# Fitting a Nanobody to a Mixed Patch on a Bacterial Cupin

Some protein surfaces offer a binder one obvious greasy pocket. This one does not. The site combines a glycine-rich loop with little side chain to hold, a strand edge carrying both acidic and basic residues, and a short stretch where an arginine, a leucine and an aspartate sit close together in sequence. A binder has to match charges, cover small nonpolar spots and come close to exposed backbone, all at once.

The target is a cupin domain-containing protein from a Trueperaceae bacterium; cupins are a large family built on a small beta-barrel fold. The binder is a nanobody, a single antibody domain that reaches its target mainly through three loops, CDR1 to CDR3. Everything said here about structure or binding was computed, and none of it was measured at the bench.

Residues are numbered sequentially along each chain as shown.

Target sequence: MSLTRYDLAAAFAPSESGASRKLLISAPGLKVLYLSLMPGQGMPVHNHPGCTVTIQGMVGEATVWLEGEAHRLTSQELVTFSGELSVSPRNLSDAPAGVLISLVEAPMSTP

Starting nanobody: DVQLQASGGGSVQAGGSLRLSCVASQNISSFLGMGWYRQVPGSQRERVALIDDSTTEYAGSVEGRFTISRDNAKNSIYLQMNNLKPEDSAVYYCRAYLGGSYWGQGTQVTVSS

The predicted pose of the binder on its target:
Amino acid sequence: MSLTRYDLAAAFAPSESGASRKLLISAPGLKVLYLSLMPGQGMPVHNHPGCTVTIQGMVGEATVWLEGEAHRLTSQELVTFSGELSVSPRNLSDAPAGVLISLVEAPMSTP
Amino acid sequence: DVQLQASGGGSVQAGGSLRLSCVASQNISSFLGMGWYRQVPGSQRERVALIDDSTTEYAGSVEGRFTISRDNAKNSIYLQMNNLKPEDSAVYYCRAYLGGSYWGQGTQVTVSS
């Protein structure tokens, strides 16, 4: 039995030089990363085919652009959506923001 | 480096209207978002309105009275301010988000009772 512990407060690391992505977990069917953004930073529009995506607000206020619509996300809020949708997490606020992102591969349908 | 030029401030009586303009030095279609902020002396700047692709958002104190809009052909955003109140008096700043965030110089709005 093994348990790996992650300090999410320590994962929050906004940088003036660009968006900060820390891959915390990379396992079969699961990736978890911490994204830290200064105001004006964000990820390019992208998607995650074959996955269910969760984004949890950790620090400050993030904006989750999803298929042309903006969704504000603060701490203790969680959103989930199909990885087929186009997404861009952004910081359109006054302060650094941190979000925790999980990418979970969809279960295969058994024939 | 983004340069923003805000204009359109002035003095009006309560109940009046003003329209602010903000012109960017480059194509705003590439921006993550733009917005209007305001500041009363001694306070922090507060976000009044935000616009990105198809989404607009307003502070509760101005919702229904203010409208933010964008004209990509003119590299501009606007703030239409209707039914102005004395508490709307402030310096108004436009802001753009592109890799970092950028501010225009302020334009004064003064609403007298």

The starting design was the first reference. In its model, CDR1 lay by the target's Arg90, CDR2 ran along Trp65 to Arg72, and CDR3 met Pro39, Gly40 and the stretch from Leu92 to Asp94. Each variant was compared with the reference of the moment.

## CDR1 beside Arg90

The first variant changed leucine 32 to glutamine in CDR1 and glycine 100 to leucine in CDR3. The pair may render the binder much less potent at binding the target than the reference, by prediction. Leu32 had packed against the target's Arg90 and bonded to it through its own backbone, while Gly100 lay lightly against Pro39 and Gly40. The variant's model was too uncertain to show what replaced those contacts. Glutamine is more polar and leucine much bulkier than what they replaced, but the pair cannot say which mattered.

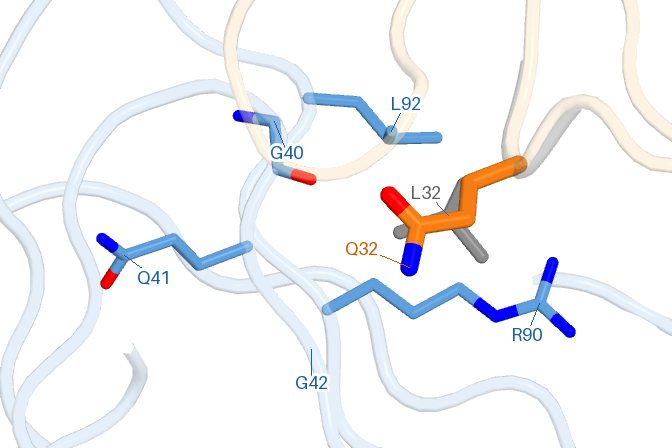
Leucine 32 to glutamine, laid onto the earlier pose, with the old side chain gray, the new one orange and the target's Gly40, Gln41, Gly42, Arg90 and Leu92 blue. The close-ups each come from a single predicted structure, whose polar contacts are dashed; the text counts only contacts that most of the models share.

The next variant changed leucine 32 to phenylalanine, alone. This change likely favors complex formation, according to the model, and the variant became the reference. Phe32 packed on the target's Gly40, Gln41 and Gly42 as well as Arg90. A flat aromatic ring probably suits this glycine-rich surface and its neighboring arginine better than leucine does. The gain came despite losses elsewhere: Arg47's salt bridge with Glu61, Leu50's packing on Leu92 and Thr55's hydrogen bond to the backbone of Ala70.

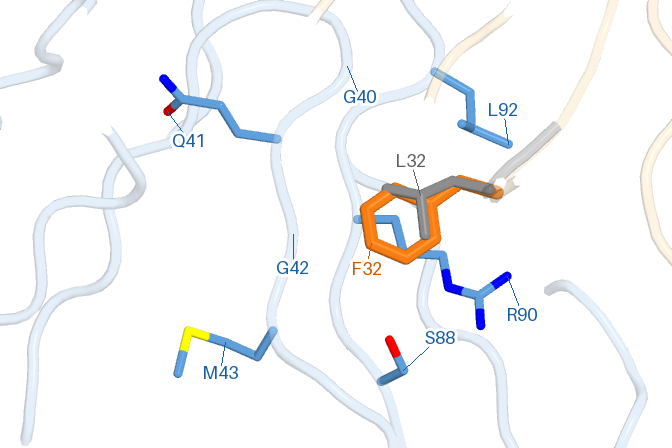
Leucine 32 to phenylalanine, with the target's Gly40, Gln41, Gly42, Arg90 and Leu92 nearby.

## The CDR3 arm

Two CDR3 residues then changed together: arginine 95 to glutamate and leucine 98 to histidine. Predicted binding by this variant trailed that of the reference by a wide margin. Arg95 had formed a salt bridge with the target's Asp94, and Leu98 had only a light contact with Gly40. Glutamate would set a negative charge near another negative charge, a likely problem, though histidine 98 may have contributed too. The new contacts could not be modelled reliably.

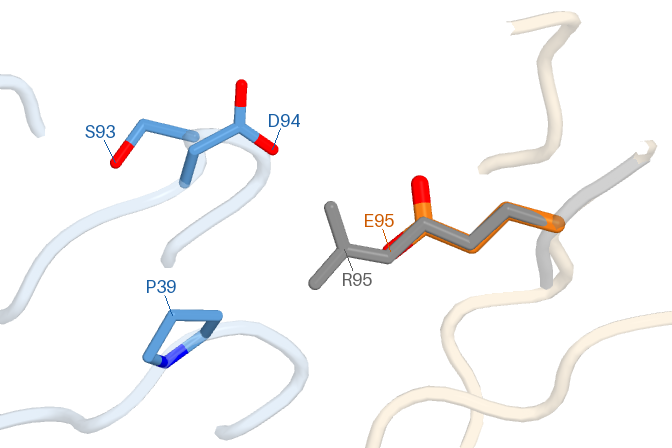
Arginine 95 to glutamate, laid onto the earlier pose, near the target's Pro39, Ser93 and Asp94.

Another variant changed leucine 98 to proline by itself. If this change is made, binding to the target is expected to be far poorer. The lost contact was small, just Leu98 brushing the target's Gly40, so it hardly accounts for so large a drop. Proline restricts the backbone, and it may have disturbed the shape of CDR3, but no dependable pose was available to confirm that.

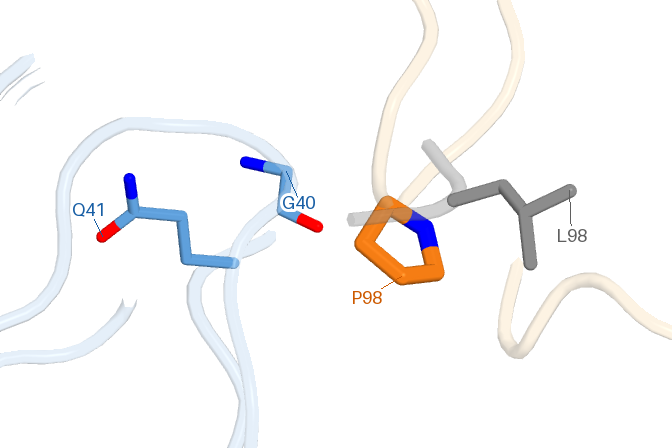
Leucine 98 to proline, laid onto the earlier pose, near the target's Gly40 and Gln41.

## CDR2 and CDR3 around Leu92

The following variant made two conservative changes: threonine 55 to serine in CDR2 and tyrosine 97 to phenylalanine in CDR3. Together they may render the binder more potent at binding the target than the reference, by prediction, and the variant became the new reference. Tyr97 had packed on the target's Gly40 and Leu92 and hydrogen-bonded to Leu92's backbone. Phe97 gave up that bond and kept the packing, while residue 55 touched the target only lightly before and after. Leu50 also regained its packing on Leu92. A less polar ring may suit Leu92, but the two changes were not separated.

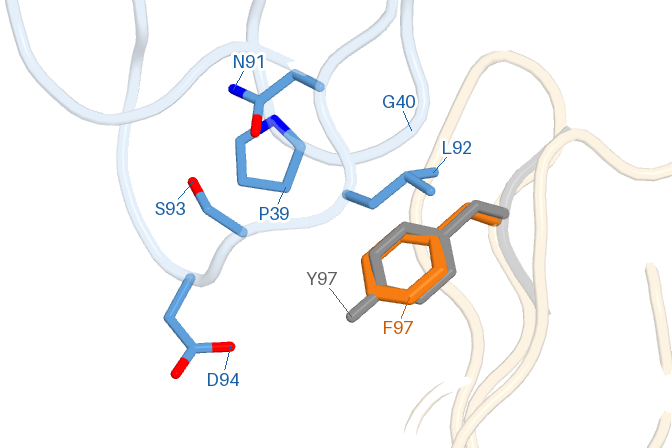
Tyrosine 97 to phenylalanine, near the target's Gly40, Leu92 and Asp94.

CDR2 came next, with leucine 50 to phenylalanine and serine 55 to histidine. The pair likely disfavors complex formation, the model suggests. Phe50 still packed on the target's Leu92, and His55 packed on Ala70 and Arg72, where Ser55 had made only slight contact with Glu69 and Ala70. Phe32, Ser54 and Gly100 gained contacts too, while Glu57 lost its packing on Arg72. The contact list looks fuller rather than poorer, so it does not explain the result.

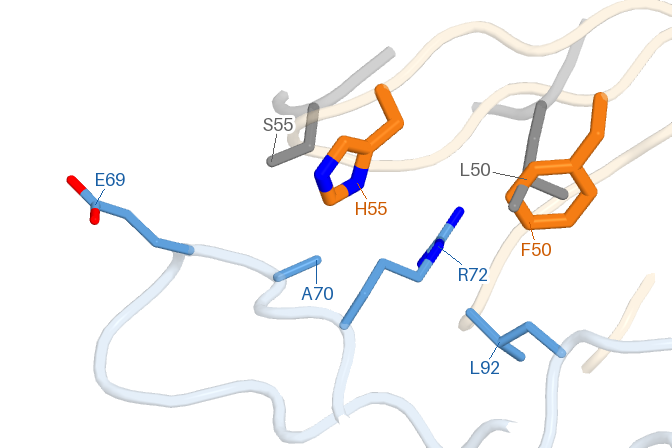
Leucine 50 to phenylalanine and serine 55 to histidine, near the target's Glu69, Ala70, Arg72 and Leu92.

## Glycines and aspartates at the interface

Aspartate 53 to glycine in CDR2 and glycine 99 to leucine in CDR3 were tried together. Predicted binding by this variant fell far short of the reference's. Asp53 had hydrogen-bonded to the target's Trp65, and Gly99 had paired backbone to backbone with Gly40. Glycine has no side chain to replace aspartate's bond, and leucine adds bulk where the chains run close. Either could have hurt; the model gave no trustworthy replacement contacts.

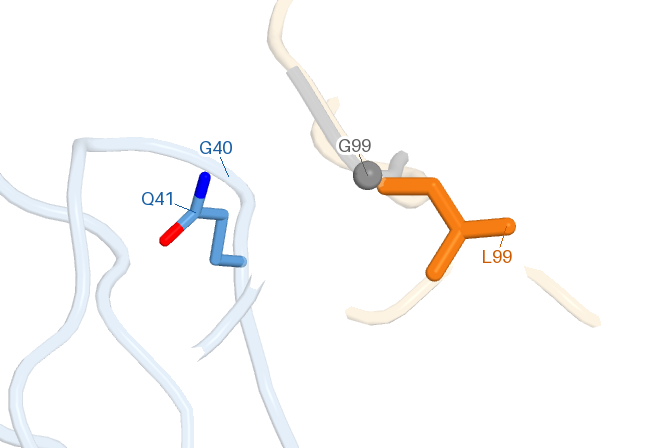
Glycine 99 to leucine, near the target's Gly40 and Gln41.

Another pair changed glycine 33 to leucine in CDR1 and aspartate 52 to glutamate in CDR2. If both are made, binding to the target is likely to be much poorer, by prediction. Gly33 had lightly touched the target's Leu92, and Asp52 had lightly touched Thr63, Ala70, Arg72 and Leu92. Both replacements are larger, so crowding is a reasonable suspicion, though the uncertain model could not show it.

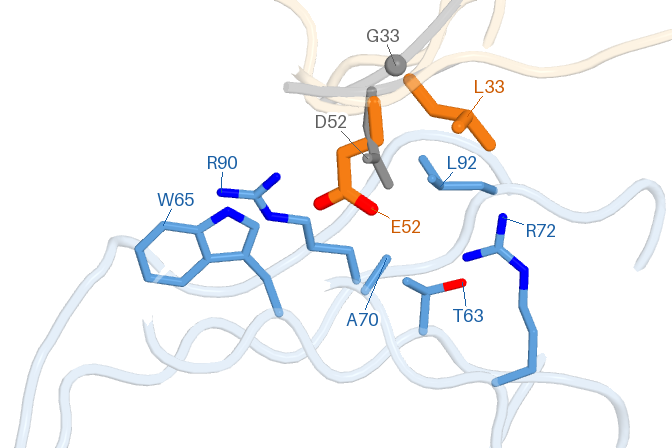
Glycine 33 to leucine and aspartate 52 to glutamate, laid onto the earlier pose, near the target's Thr63, Ala70, Arg72 and Leu92.

Glycine 33 was then changed to asparagine, alone. This change may render the binder far less potent at binding the target than the reference, by prediction. Gly33's only contact was that slight touch on the target's Leu92. Asparagine is both larger and more polar, so the position probably has little room for a side chain, although again no firm pose emerged.

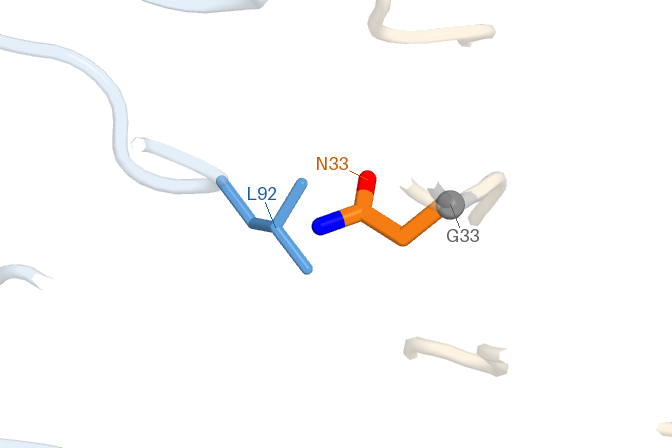
Glycine 33 to asparagine, laid onto the earlier pose, near the target's Leu92.

Aspartate 52 was next changed to valine, also alone. This change likely favors complex formation, and by a large predicted margin; the variant became the reference. Asp52's light contacts gave way to Val52 packing on the target's Ala70. A compact, uncharged side chain probably suits that small nonpolar residue better than a carboxylate. Some contacts were lost: Phe32's packing on Gly40, Tyr37's hydrogen bond to Asp94 and Glu57's packing on Arg72, though Glu57 kept its salt bridge there.

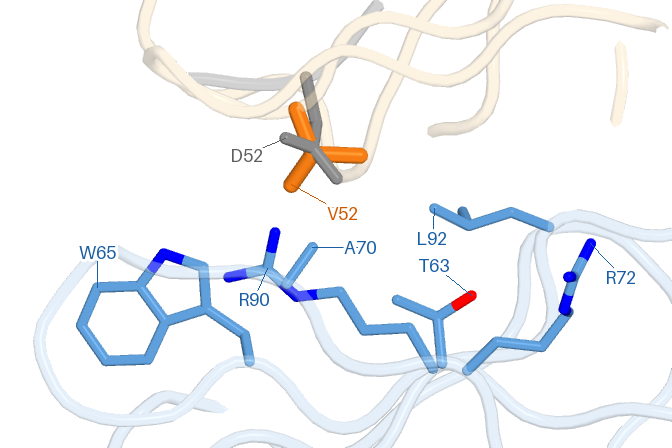
Aspartate 52 to valine, near the target's Thr63, Ala70, Arg72 and Leu92.

## CDR3 and CDR1 in combination

Arginine 95 to tyrosine and phenylalanine 97 to lysine changed CDR3 twice. Predicted binding by this variant trailed the reference's by a long way. Arg95 had been in its salt bridge with the target's Asp94, and Phe97 had packed on Gly40 and Leu92. Tyrosine cannot supply the positive charge, and lysine puts a charge beside a leucine. Both are plausible causes, not separable here, and the new contacts stayed unresolved.

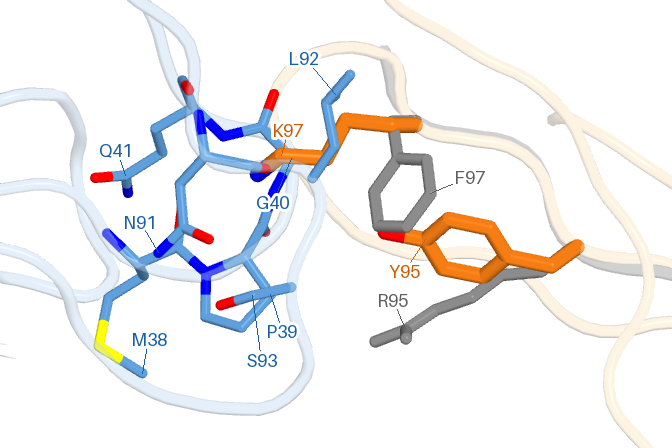
Arginine 95 to tyrosine and phenylalanine 97 to lysine, laid onto the earlier pose, near the target's Gly40, Leu92 and Ser93.

The next variant trimmed two aromatic residues: phenylalanine 32 to serine and phenylalanine 97 to alanine. If both are made, binding to the target is expected to be much poorer. Phe32 had packed on the target's Gln41, Gly42 and Arg90, with a backbone hydrogen bond to Arg90, and Phe97 had covered Gly40 and Leu92. Serine and alanine are too small to cover the same surface, a likely reason for the drop, though the model placed neither with confidence.

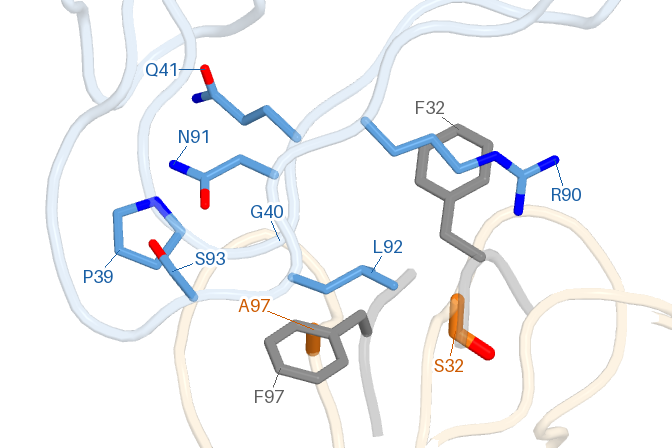
Phenylalanine 32 to serine and phenylalanine 97 to alanine, near the target's Gly40, Gln41, Arg90 and Leu92.

Phenylalanine 32 to tyrosine was a gentler test of CDR1. The change may leave the binder about equally potent at binding the target, by prediction, and the reference stayed in place. Tyr32 kept the packing on the target's Gln41, Gly42 and Arg90 and the backbone bond to Arg90. The ring appears to matter here more than the added hydroxyl.

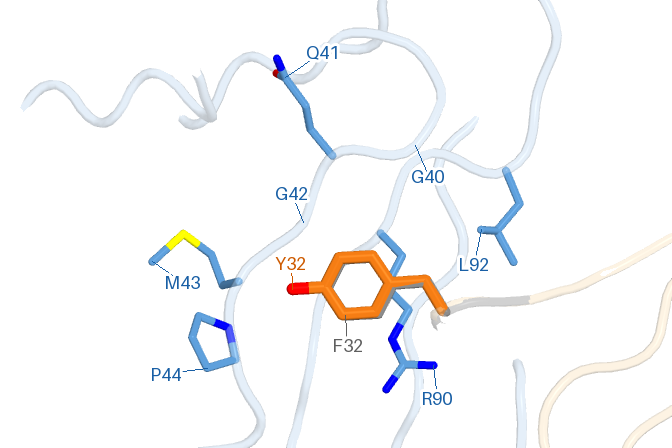
Phenylalanine 32 to tyrosine, near the target's Gln41, Gly42 and Arg90.

Two neighbors in CDR1 were then enlarged: phenylalanine 32 to tryptophan and glycine 33 to isoleucine. Together they likely disfavor complex formation strongly, in the model's estimate. Phe32 had its contacts with the target's Gln41, Gly42 and Arg90, and Gly33 its faint one with Leu92; what followed could not be modelled with confidence. Added bulk is the shared feature and may be the trouble, but this pair does not say at which residue.

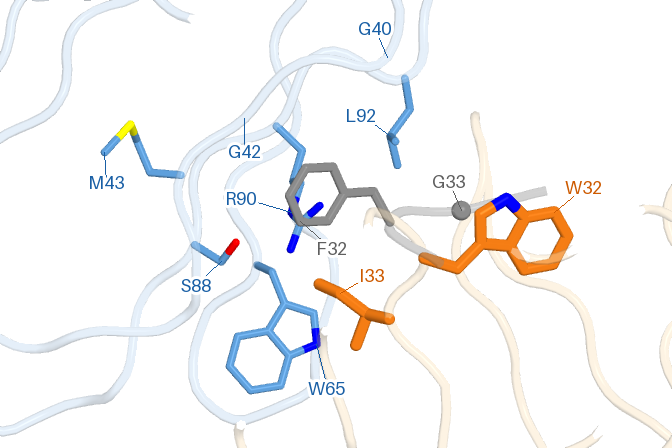
Phenylalanine 32 to tryptophan and glycine 33 to isoleucine, near the target's Gly42, Met43, Arg90 and Leu92.

## Arg95 and its partners

Aspartate 53 to valine in CDR2 was paired with arginine 95 to tyrosine in CDR3. Predicted binding by the variant was far weaker than the reference's. Asp53 had hydrogen-bonded to the target's Trp65, and Arg95 had been salt-bridged to Asp94. Neither new side chain can do the same job: valine is nonpolar and tyrosine normally uncharged. The share of each is unknown, and no reliable pose shows their new surroundings.

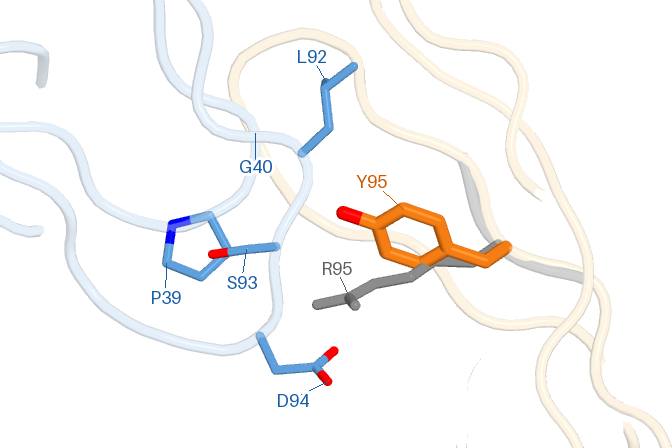
Arginine 95 to tyrosine, laid onto the earlier pose, near the target's Pro39, Leu92, Ser93 and Asp94.

Phenylalanine 32 to leucine was also combined with arginine 95 to tyrosine. If both are made, binding to the target is likely to be much poorer, by prediction. The change at 32 swapped the ring over the target's Gln41, Gly42 and Arg90 for a branched chain, and the change at 95 removed the positive charge facing Asp94. Both losses could contribute, though the variant's contacts could not be settled.

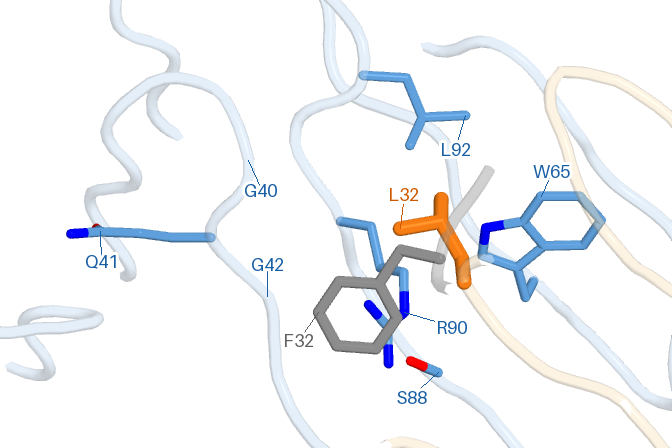
Phenylalanine 32 to leucine, near the target's Gln41, Gly42, Arg90 and Leu92.

Serine 54 to asparagine in CDR2 came with the same arginine 95 to tyrosine. The pair may render the binder much less potent at binding the target than the reference, by prediction. Ser54 had only grazed the target's Gly68, whereas Arg95 had held its salt bridge with Asp94. Loss of that charge pair is the more obvious suspect, but asparagine's larger size cannot be excluded, and the modelled pose was too doubtful to help.

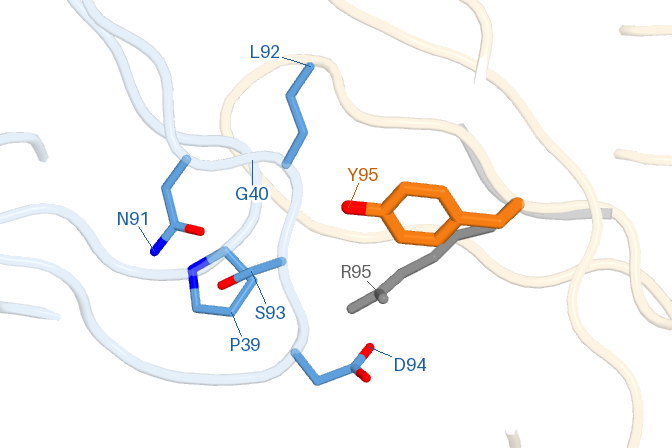
Arginine 95 to tyrosine, laid onto the earlier pose, near the target's Leu92, Ser93 and Asp94.

## Residue 32 once more

Phenylalanine 32 to tryptophan was finally tried alone. This change likely disfavors complex formation, in the model's view, and the reference was kept. Trp32 preserved the packing on the target's Gln41, Gly42 and Arg90 and the backbone bond to Arg90, and it added Met43; Glu57 packed on Arg72 again. The contacts therefore do not explain the decline, though tryptophan's size may carry a cost they do not show.

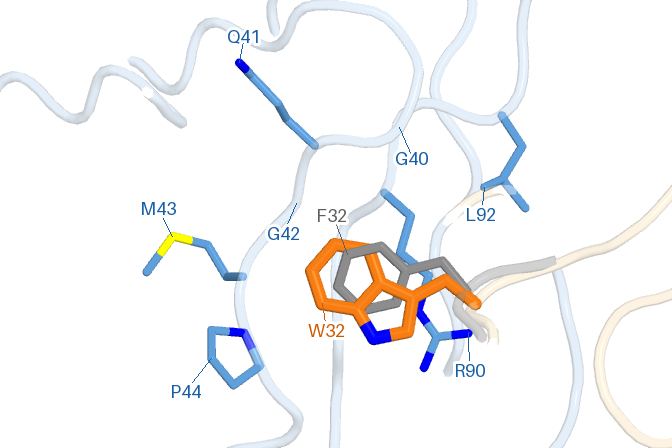
Phenylalanine 32 to tryptophan, near the target's Gln41, Gly42, Met43 and Arg90.

The best design overall was the aspartate 52 to valine variant, which also carried phenylalanine 32, serine 55 and phenylalanine 97. It was predicted to bind far better than the starting nanobody.

Final nanobody: DVQLQASGGGSVQAGGSLRLSCVASQNISSFFGMGWYRQVPGSQRERVALIVDSSTEYAGSVEGRFTISRDNAKNSIYLQMNNLKPEDSAVYYCRAFLGGSYWGQGTQVTVSS

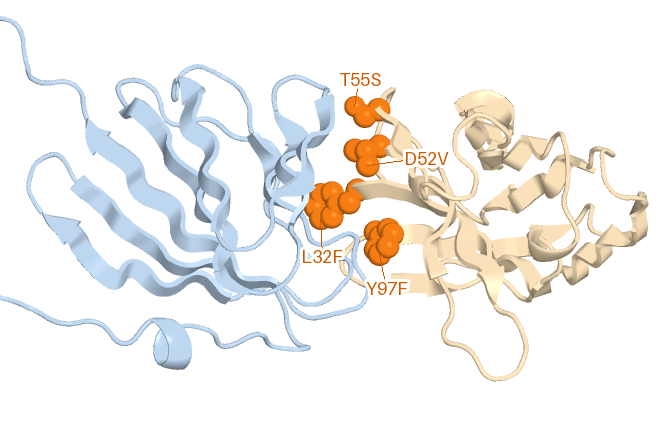
The whole final complex, with the target pale blue, the binder pale orange and the side chains that differ from the start shown as orange spheres.

## What this target wants from a binder

Beside the target's Gln41, Gly42 and Arg90, the predictions favor a mid-sized aromatic residue at binder position 32. Phenylalanine beat leucine, tyrosine matched it, and tryptophan did worse despite similar contacts. Next door, position 33 seems to need glycine: asparagine alone was heavily penalized, and leucine and isoleucine failed in pairs.

In CDR2, a small nonpolar residue at position 52 suits the target's Ala70, and valine gave a large predicted gain on its own. Keeping Asp53 near Trp65 looks prudent, though both of its replacements came with other changes. Leucine 50 and a small residue at 55 are also reasonable to keep, on thinner evidence, because their changes were never isolated.

In CDR3, the predictions favor a positive charge at position 95 to face the target's Asp94. Every variant without Arg95 fell far behind, but each carried a second change. Position 97 favors an aromatic ring over Gly40 and Leu92; lysine and alanine did badly there, again in pairs. Leucine 98 should not become proline, and glycines 99 and 100 are best left small, with the caution that each was enlarged only alongside another change.

What to avoid, then, is bulk at the tight glycines, lost or reversed charge opposite Asp94, and polar or shrunken side chains where a ring covers the surface. A longer contact list is not a safe guide by itself: two variants gained contacts and were still predicted to bind less well.